Researcher: The target is the Rap1a immunity protein domain-containing protein from Aestuariivirga litoralis: MSQSGVMTGADLLDICQPQTIDPVYRLKLSECTGYIIGVSDTFDCKNKALGFNWDSARFNNQQKLVATVIEWMHFHPNYLHYQASGLVASALAGTYPCPSSIAGQ

The starting nanobody, numbered sequentially along its chain, is: QVQLQESGGGLVQAGGSLRLSCAASGNISSFILMGWYRQAPGKEREFVAGINSNGDTNYADSVKGRFTISRDNAKNTVYLQMNSLKPEDTAVYYCAVYKRGTSDIVYGNFYWGQGTQVTVSS

The two are predicted to dock like this:
């Protein structure tokens, strides 16, 4: 884990994929889910900020949403040293793009 | 359970080419990501190339322009074409796949092959 005080993408992935024999297995999975869902609640197609938005109307399964973010982060291992919140936002924006009719905002 | 078998490693002179193959058991539709990592003696394992289920690719900066990853879904096989090889590319190359999890492994897990040695002589 980084000593900078900022959670990196690598730190988040470690929390999201604990070994099943880990005595805090369920706590780590809850932390993973809470982090990713928390970021997902920050922007939508009407509330673009910091260059990110995503179509939250497509969110219909929290476990699938979290799994999608984890998969995206594993596909981009070169970026895992960056701050986790930015990587989650990047994954959401890339996976759930806003409709073209709103993109002008 | 996923079983991975790498092939195509060997000894090659600098500037040469090799093509690595990784055959996977099981249904490829459950493999979200497939890729290659490498580990040189005394160093940490590092990412080389990856390909997702959409066919998008990603490469380590050190291999961009020289290596190409591809997959053949009908054969459950991923390939790594390595051109313009350098002595710095000498390592054991590992195939890896990421499979979406079950209820016991909620978000998925990586499975690794045994590795294949690539040696690039000057």
């Amino acid at each position: 884990m980084s000593q900078s005080g900022v959670m990196t993408g690598a730190d988040l992935l470690d929390i999201c994929q604990p070994q099943t024999i880990d005595p805090v297995y369920r706590l780590k999975l809850s932390e993973c889910t809470g982090y990713i869902i928390g970021v997902s609640d920050t922007f939508d197609c009407k509330n673009k900020a910091l260059g990110f938005n995503w179509d939250s109307a497509r969110f219909n399964n929290q476990q699938k949403l979290v799994a999608t973010v984890i998969e995206w982060m594993h596909f981009h291992p070169n970026y895992l040293h960056y701050q986790a919140s930015g990587l989650v936002a990047s994954a959401l924006a890339g996976t759930y793009p806003c409709p073209s009719s709103i993109a002008g905002q | 359970q996923v079983q991975l078998q790498e092939s195509g490693g060997g000894l090659v002179q600098a500037g040469g080419s090799l093509r690595l193959s990784c055959a996977a058991s099981g249904n490829i539709s459950s493999f979200i990501l497939m890729g290659w990592y490498r580990q040189a003696p005394g160093k940490e394992r590092e990412f080389v190339a990856g390909i997702n289920s959409n066919g998008d690719t990603n490469y380590a900066d050190s291999v961009k322009g020289r290596f190409t990853i591809s997959r053949d879904n009908a054969k459950n096989t991923v390939y790594l074409q390595m051109n313009s090889l350098k002595p710095e590319d000498t390592a054991v190359y590992y195939c890896a796949v990421y499979k979406r999890g079950t209820s016991d492994i909620v978000y998925g897990n990586f499975y690794w092959g045994q590795g294949t040695q690539v040696t690039v002589s000057s």

Modeller: Every structure and binding effect here is a computed prediction, not a measurement.

Researcher: In the binder's CDR2, N52 rests against target F75 and Y59 grazes target N78. Might N52->Y + Y59->T be expected to bind more poorly?

Modeller: Yes, far poorer binding is expected, with no reliable placement on the target. Tyrosine may crowd F75, but the two replacements can't be separated.

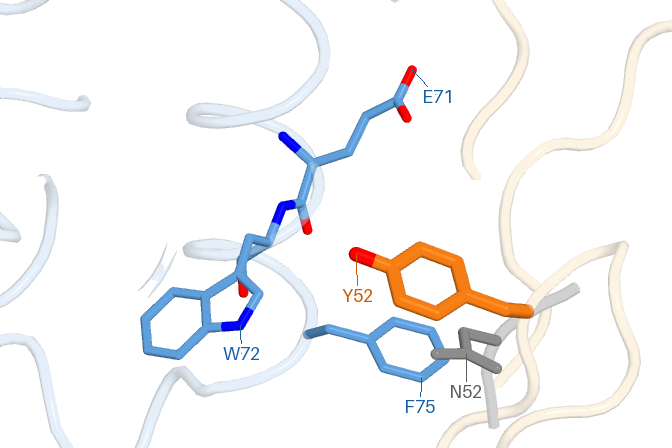
N52->Y beside target E71, W72 and F75, with old side chains gray, new ones orange and target residues blue throughout the close-ups. Throughout, dashed lines are the polar contacts of just the one model drawn; the text follows the consensus of the predictions, so the two can differ.

Researcher: What does L33->F + R100->F + I105->T + Y107->T do to the complex? Binder L33 meets target H74 and F75, R100 forms a salt bridge with E71, and I105 brushes Y25. Y107 lies against target L29, V66, A67 and I70 and hydrogen-bonds to T33.

Modeller: It greatly weakens predicted binding, and the pose is uncertain. Giving up both a charge pair and a large buried ring is a plausible cause.

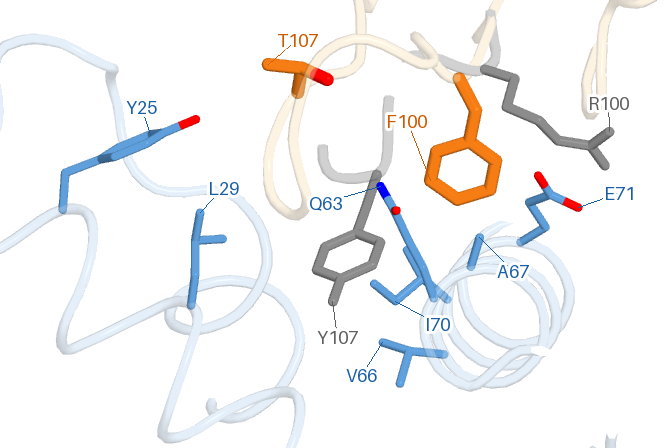
Y107->T and R100->F, overlaid on the earlier pose, with target Y25, L29, Q63, V66, A67, I70 and E71.

Researcher: Binder D56 leans on target F75. With D56->S, would the complex be more or less stable?

Modeller: About equally stable in the prediction, so D56 stays. Serine still meets F75, suggesting the charge is dispensable. Binder I105 also gains packing and a backbone hydrogen bond with target Y25, to no evident benefit.

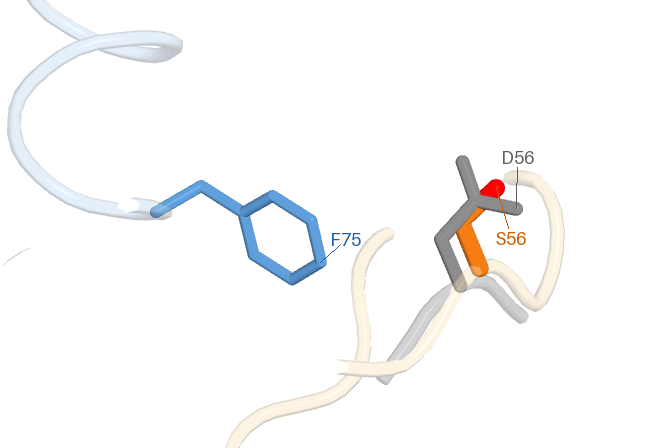
D56->S next to target F75.

Researcher: In CDR1, binder I32 touches target E71. How does I32->V look?

Modeller: Promising: predicted binding improves, making this the best design so far. Valine keeps the contact, and binder Y107 now reaches target Q63. The shorter side chain may let the binder settle more comfortably.

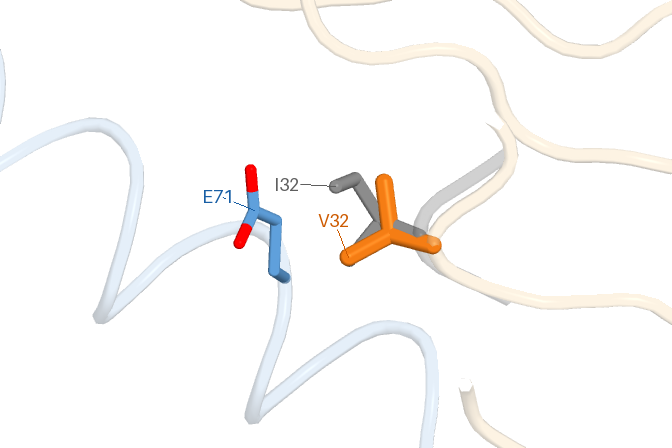
I32->V next to target E71.

Researcher: Binder F110, in CDR3, sits against target H74. Does F110->Y improve on the best design so far?

Modeller: No, predicted binding declines. Tyrosine keeps the contact and hydrogen-bonds to H74's backbone. Binder F47 gains target N78, while Y107 loses target Q63. The added hydroxyl may nudge the binder at a cost the new bond doesn't repay.

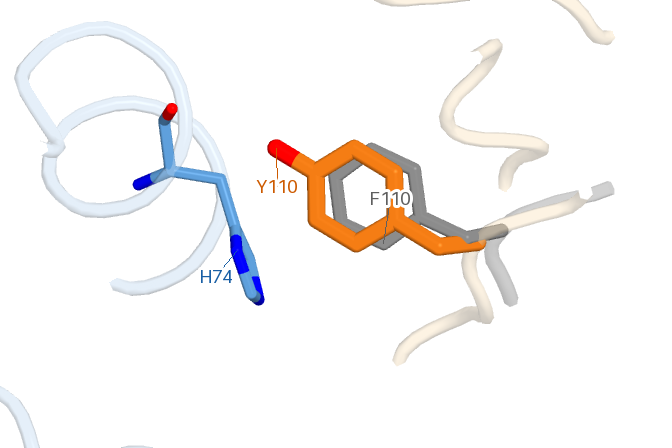
F110->Y next to target H74.

Researcher: Binder I105 now has a backbone hydrogen bond to target Y25, while Y107 bonds to T33 and covers Q63, V66, A67 and I70. Should I105->Y + Y107->M bind more poorly?

Modeller: Yes, poorer binding is expected. Y105 finds no lasting contact, M107 only skims target C16 and I70, and binder Y98 loses its hydrogen bond to target Q17. Probably the largely hydrophobic patch is left underfilled.

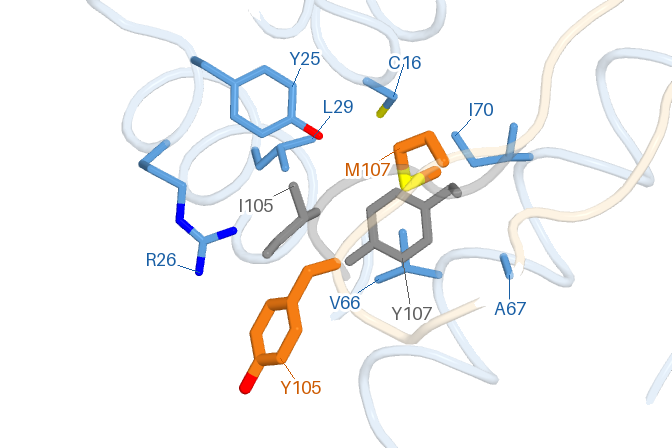
Y107->M and I105->Y with target C16, Y25, R26, L29, V66, A67 and I70.

Researcher: What does V106->F + Y107->K do to binding? Binder V106 only brushes target T20 and Y25, and Y107 occupies that same patch.

Modeller: It strengthens the modelled complex and becomes the best design so far. The pose shifts: F106 lies against target L29, V66 and I70, while K107 just grazes T20 and Y25. Binder I105 reaches target Q63, F47 meets target N78, and Y59's backbone hydrogen-bonds to N78. The patch seems to accept a ring from either loop position, though neither replacement is tested alone.

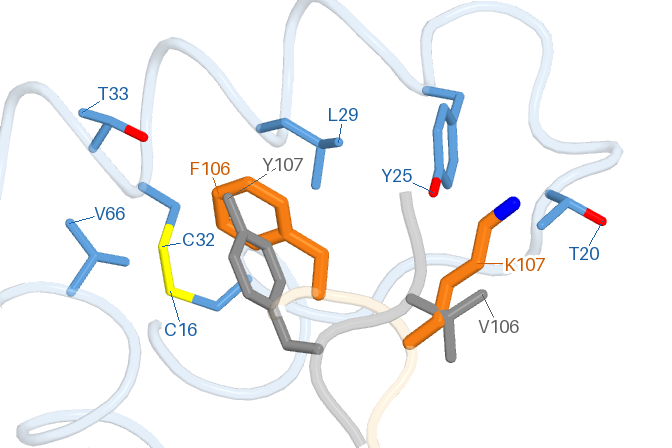
Y107->K and V106->F, with the old binder overlaid on the new pose, near target C16, T20, Y25, L29, C32, T33 and V66.

Researcher: Binder V32 touches target E71, and G50 scarcely reaches F75. Would V32->F + G50->S make the complex more or less stable?

Modeller: Less stable, by prediction. F32 still meets E71, and S50 contacts F75 and hydrogen-bonds to its backbone, but binder G108 loses its backbone bond to target Q17. Bulk at 32 may be unwelcome, consistent with valine beating isoleucine, although S50 could contribute.

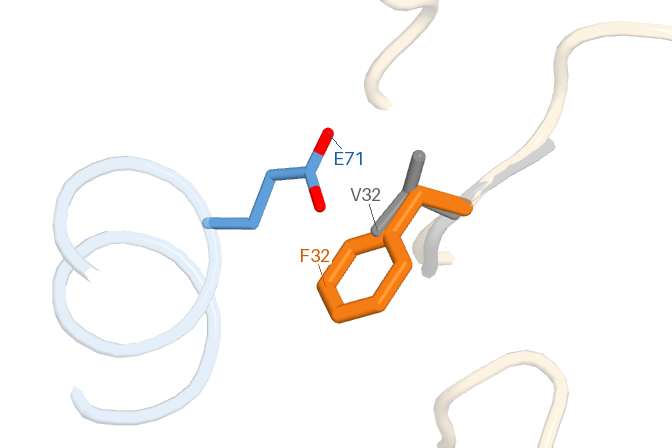
V32->F next to target E71.

Researcher: How does L33->A + I105->T + F106->G + K107->S look? Binder L33 contacts target H74 and F75; I105 covers Q63, V66 and A67; F106 covers L29, V66 and I70; and K107 skims T20 and Y25.

Modeller: Very poor: predicted binding deteriorates sharply, with no dependable pose. Shrinking several hydrophobic side chains together likely strips away too much packing.

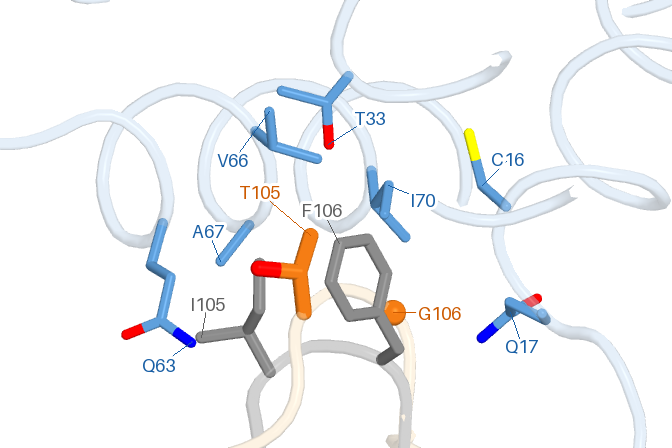
F106->G and I105->T with target C16, Q17, T33, Q63, V66, A67 and I70.

Researcher: Does D56->E + Y98->F + F106->H + G108->F beat the best design so far? Binder D56 meets target F75, and F106 fills the hydrophobic patch. Y98 touches target E71 and H74 and hydrogen-bonds to Q17, as does G108's backbone.

Modeller: No, predicted binding falls steeply. E56 keeps F75, but F98 retains only H74. H106 bonds to target C16's backbone and keeps just L29 of the patch, while F108 presses against target Q17, I70 and E71. Binder D104 gains a bond to target Y25, and Y59 loses its bond to N78. The new contacts probably can't offset the lost Q17 bonds and poorer patch coverage.

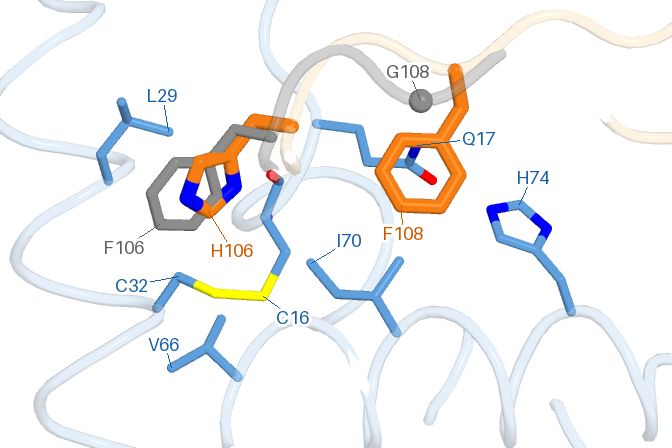
F106->H and G108->F with target C16, Q17, L29, C32, V66, I70 and H74.

Researcher: Binder S103, in CDR3, makes no lasting contact. Might S103->D bind more poorly?

Modeller: No, binding should be similar, and it isn't carried forward. Aspartate doesn't engage the target either, so its charge presumably faces solvent.

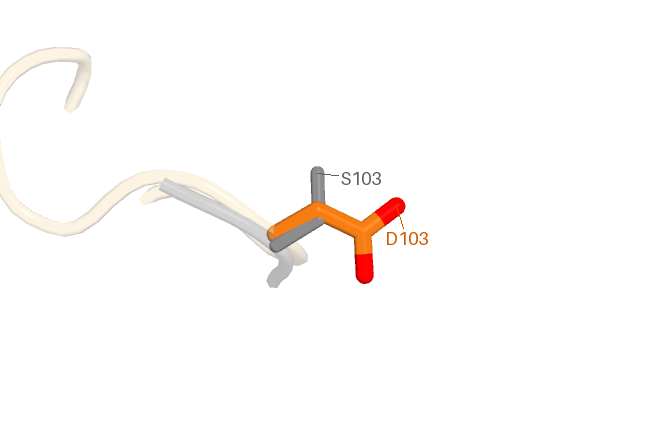
S103->D, with no target residue near enough to draw.

Researcher: What does S30->N + F31->V + L33->V + F110->Y do? Binder S30 and F31 have no persistent contacts, L33 meets target H74 and F75, and F110 meets H74.

Modeller: It strengthens predicted binding, and all four join the best design so far. N30 and V31 stay off the target, V33 keeps only F75, and Y110 both touches and hydrogen-bonds to H74. Binder R100 gains packing against target E71, though G108's bond to Q17 goes. Since F110->Y was unfavorable alone earlier, its surroundings seem to matter. Smaller V33 may give it room, but no replacement can take sole credit.

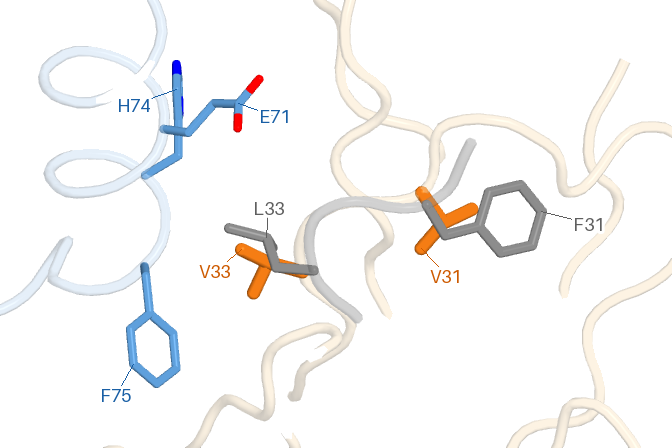
L33->V and F31->V with target E71, H74 and F75.

Researcher: Binder K107 lightly touches target Q17, T20 and Y25. Would K107->S leave the complex more or less stable?

Modeller: About equally stable in the model, so lysine stays. Serine grazes Q17, and binder F106 gains a backbone bond to it. Lysine's charge appears unimportant, which points toward F106 or the shifted pose as the source of the earlier gain.

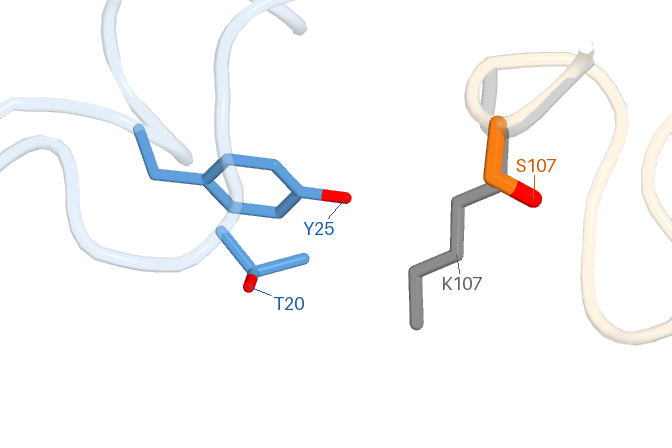
K107->S with target T20 and Y25.

Researcher: Binder I51, in CDR2, hardly reaches target F75. How does I51->V look?

Modeller: Unremarkable, with predicted binding essentially unchanged, and I51 remains. Valine's contact is just as faint, so this side chain probably contributes little to the interface.

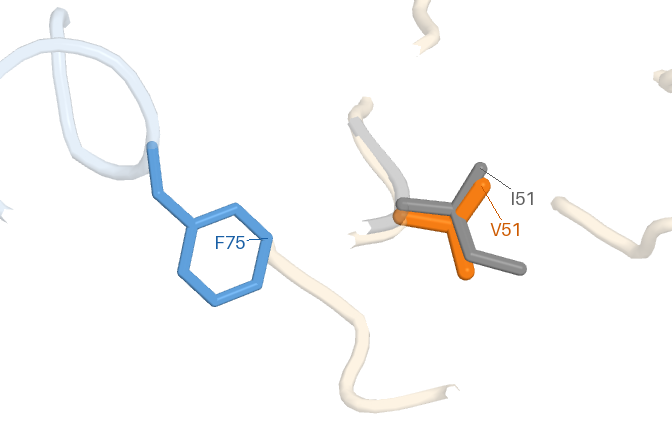
I51->V near target F75.

Researcher: Is N52->Y + Y98->R + R100->N + K107->Q an improvement? Binder N52 rests on target F75, Y98 bonds to Q17 and touches H74, R100 pairs with E71, and K107 skims Q17, T20 and Y25.

Modeller: No, predicted binding is far worse, and no trustworthy pose emerges. Losing the Q17 bond and the salt bridge could explain it. Both variants carrying Y52 fare badly, though neither isolates it.

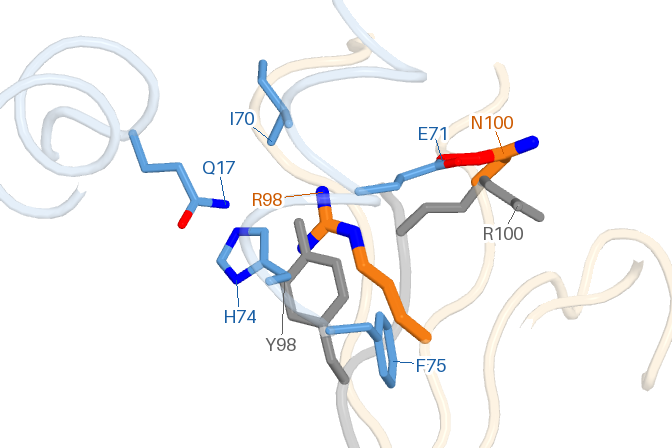
Y98->R and R100->N with target Q17, I70, E71, H74 and F75.

Researcher: Might Y98->N alone bind more poorly, given that tyrosine's bond to target Q17 and contact with H74?

Modeller: Yes, poorer binding is expected. Asparagine still touches H74 but makes no bond to Q17. The position seems to need both reach and a polar tip: asparagine is too short, and the earlier phenylalanine lacked the hydroxyl.

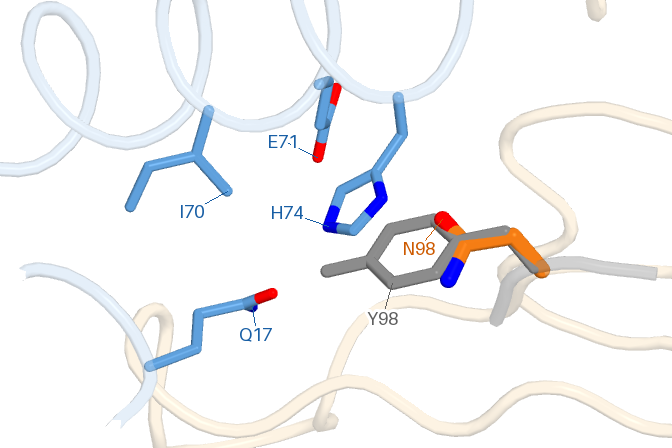
Y98->N with target Q17, I70, E71 and H74.

Researcher: What does N58->S + Y98->L + R100->H + F106->D do? Binder N58 lies against target F75 and hydrogen-bonds to its backbone and to N78. Y98 holds target Q17 and H74, R100 holds E71, and F106 holds L29, V66 and I70.

Modeller: It greatly weakens the predicted complex, and the binder adopts a different pose. S58 meets target L27, L98 brushes V24 and K28, H100 lies against D11, D14 and I15, and D106 has no stable partner. Removing so many anchors, and offering a charge to a hydrophobic patch, probably makes the original site untenable.

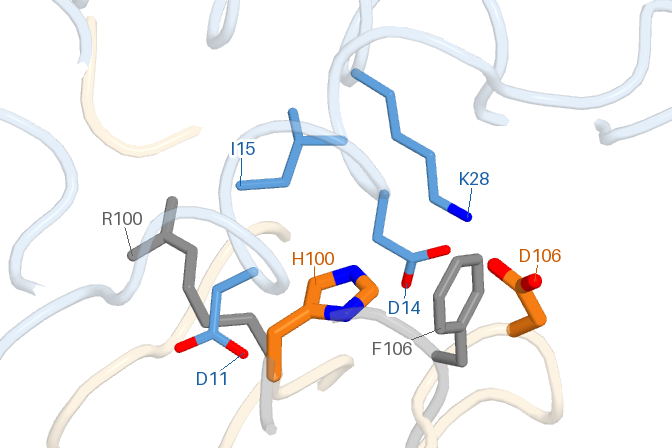
F106->D and R100->H, with the old binder overlaid on the new pose, near target D11, D14, I15 and K28.

Researcher: Neither binder S53 nor S103 holds a steady contact. Would S53->R + S103->D make the complex more or less stable?

Modeller: About equally stable by prediction, so neither is kept. R53 forms a salt bridge with target E71, but binder R100 loses its packing there, and D103 stays free. A second arginine may merely compete for the same glutamate.

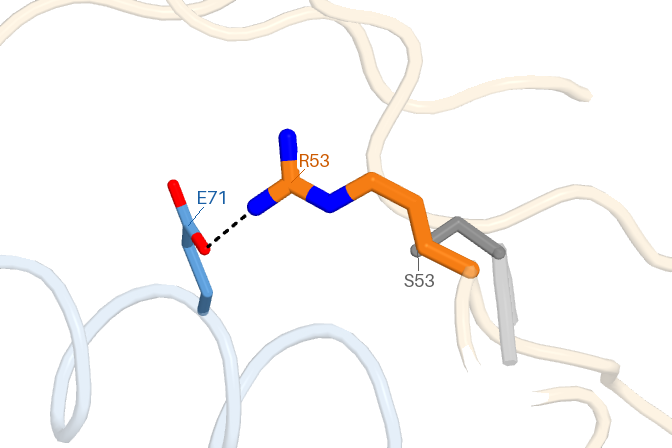
S53->R next to target E71.

Researcher: Which design comes out best overall?

Modeller: The one combining S30->N + F31->V + I32->V + L33->V + V106->F + Y107->K + F110->Y. It has a confidently modelled interface and is predicted to bind far better than the start: QVQLQESGGGLVQAGGSLRLSCAASGNISNVVVMGWYRQAPGKEREFVAGINSNGDTNYADSVKGRFTISRDNAKNTVYLQMNSLKPEDTAVYYCAVYKRGTSDIFKGNYYWGQGTQVTVSS

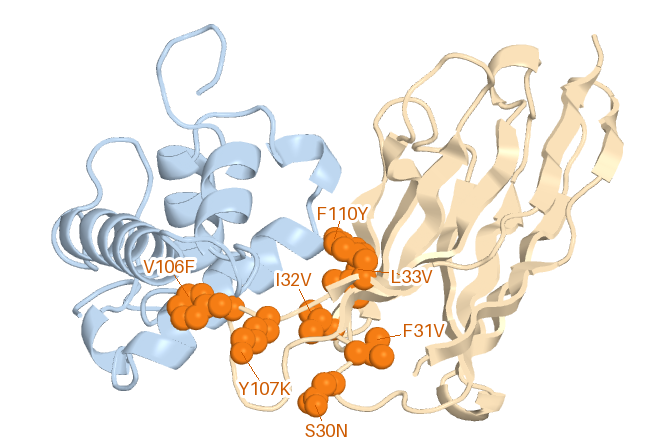
The whole final complex, with the target pale blue, the binder pale orange and side chains that differ from the start as orange spheres.

Researcher: What does this target want from a binder?

Modeller: The predictions favor hydrophobic cover for the target's helical patch, with binder F106 over L29, V66 and I70, and I105 over Q63, V66 and A67. They favor tyrosine at binder 98, spanning target Q17 and H74, and arginine at 100 to pair with target E71. Compact valines suit binder 32 and 33, and tyrosine at 110 suits target H74 in that setting.

Around target F75, the favored design keeps modest polar side chains at binder 52, 56 and 58. Binder N58 and Y59's backbone hydrogen-bond to target N78, while framework F47 covers P77 and N78. Binder positions 51, 56, 103 and 107 tolerate the single replacements tried in those settings.

The predictions argue against leaving the hydrophobic patch without a ring or shortening Y98. More tentatively, since these changes came in groups, they disfavor removing R100 or adding bulk at binder 32 or 52. An extra hydrogen bond or salt bridge does not by itself bring better predicted binding.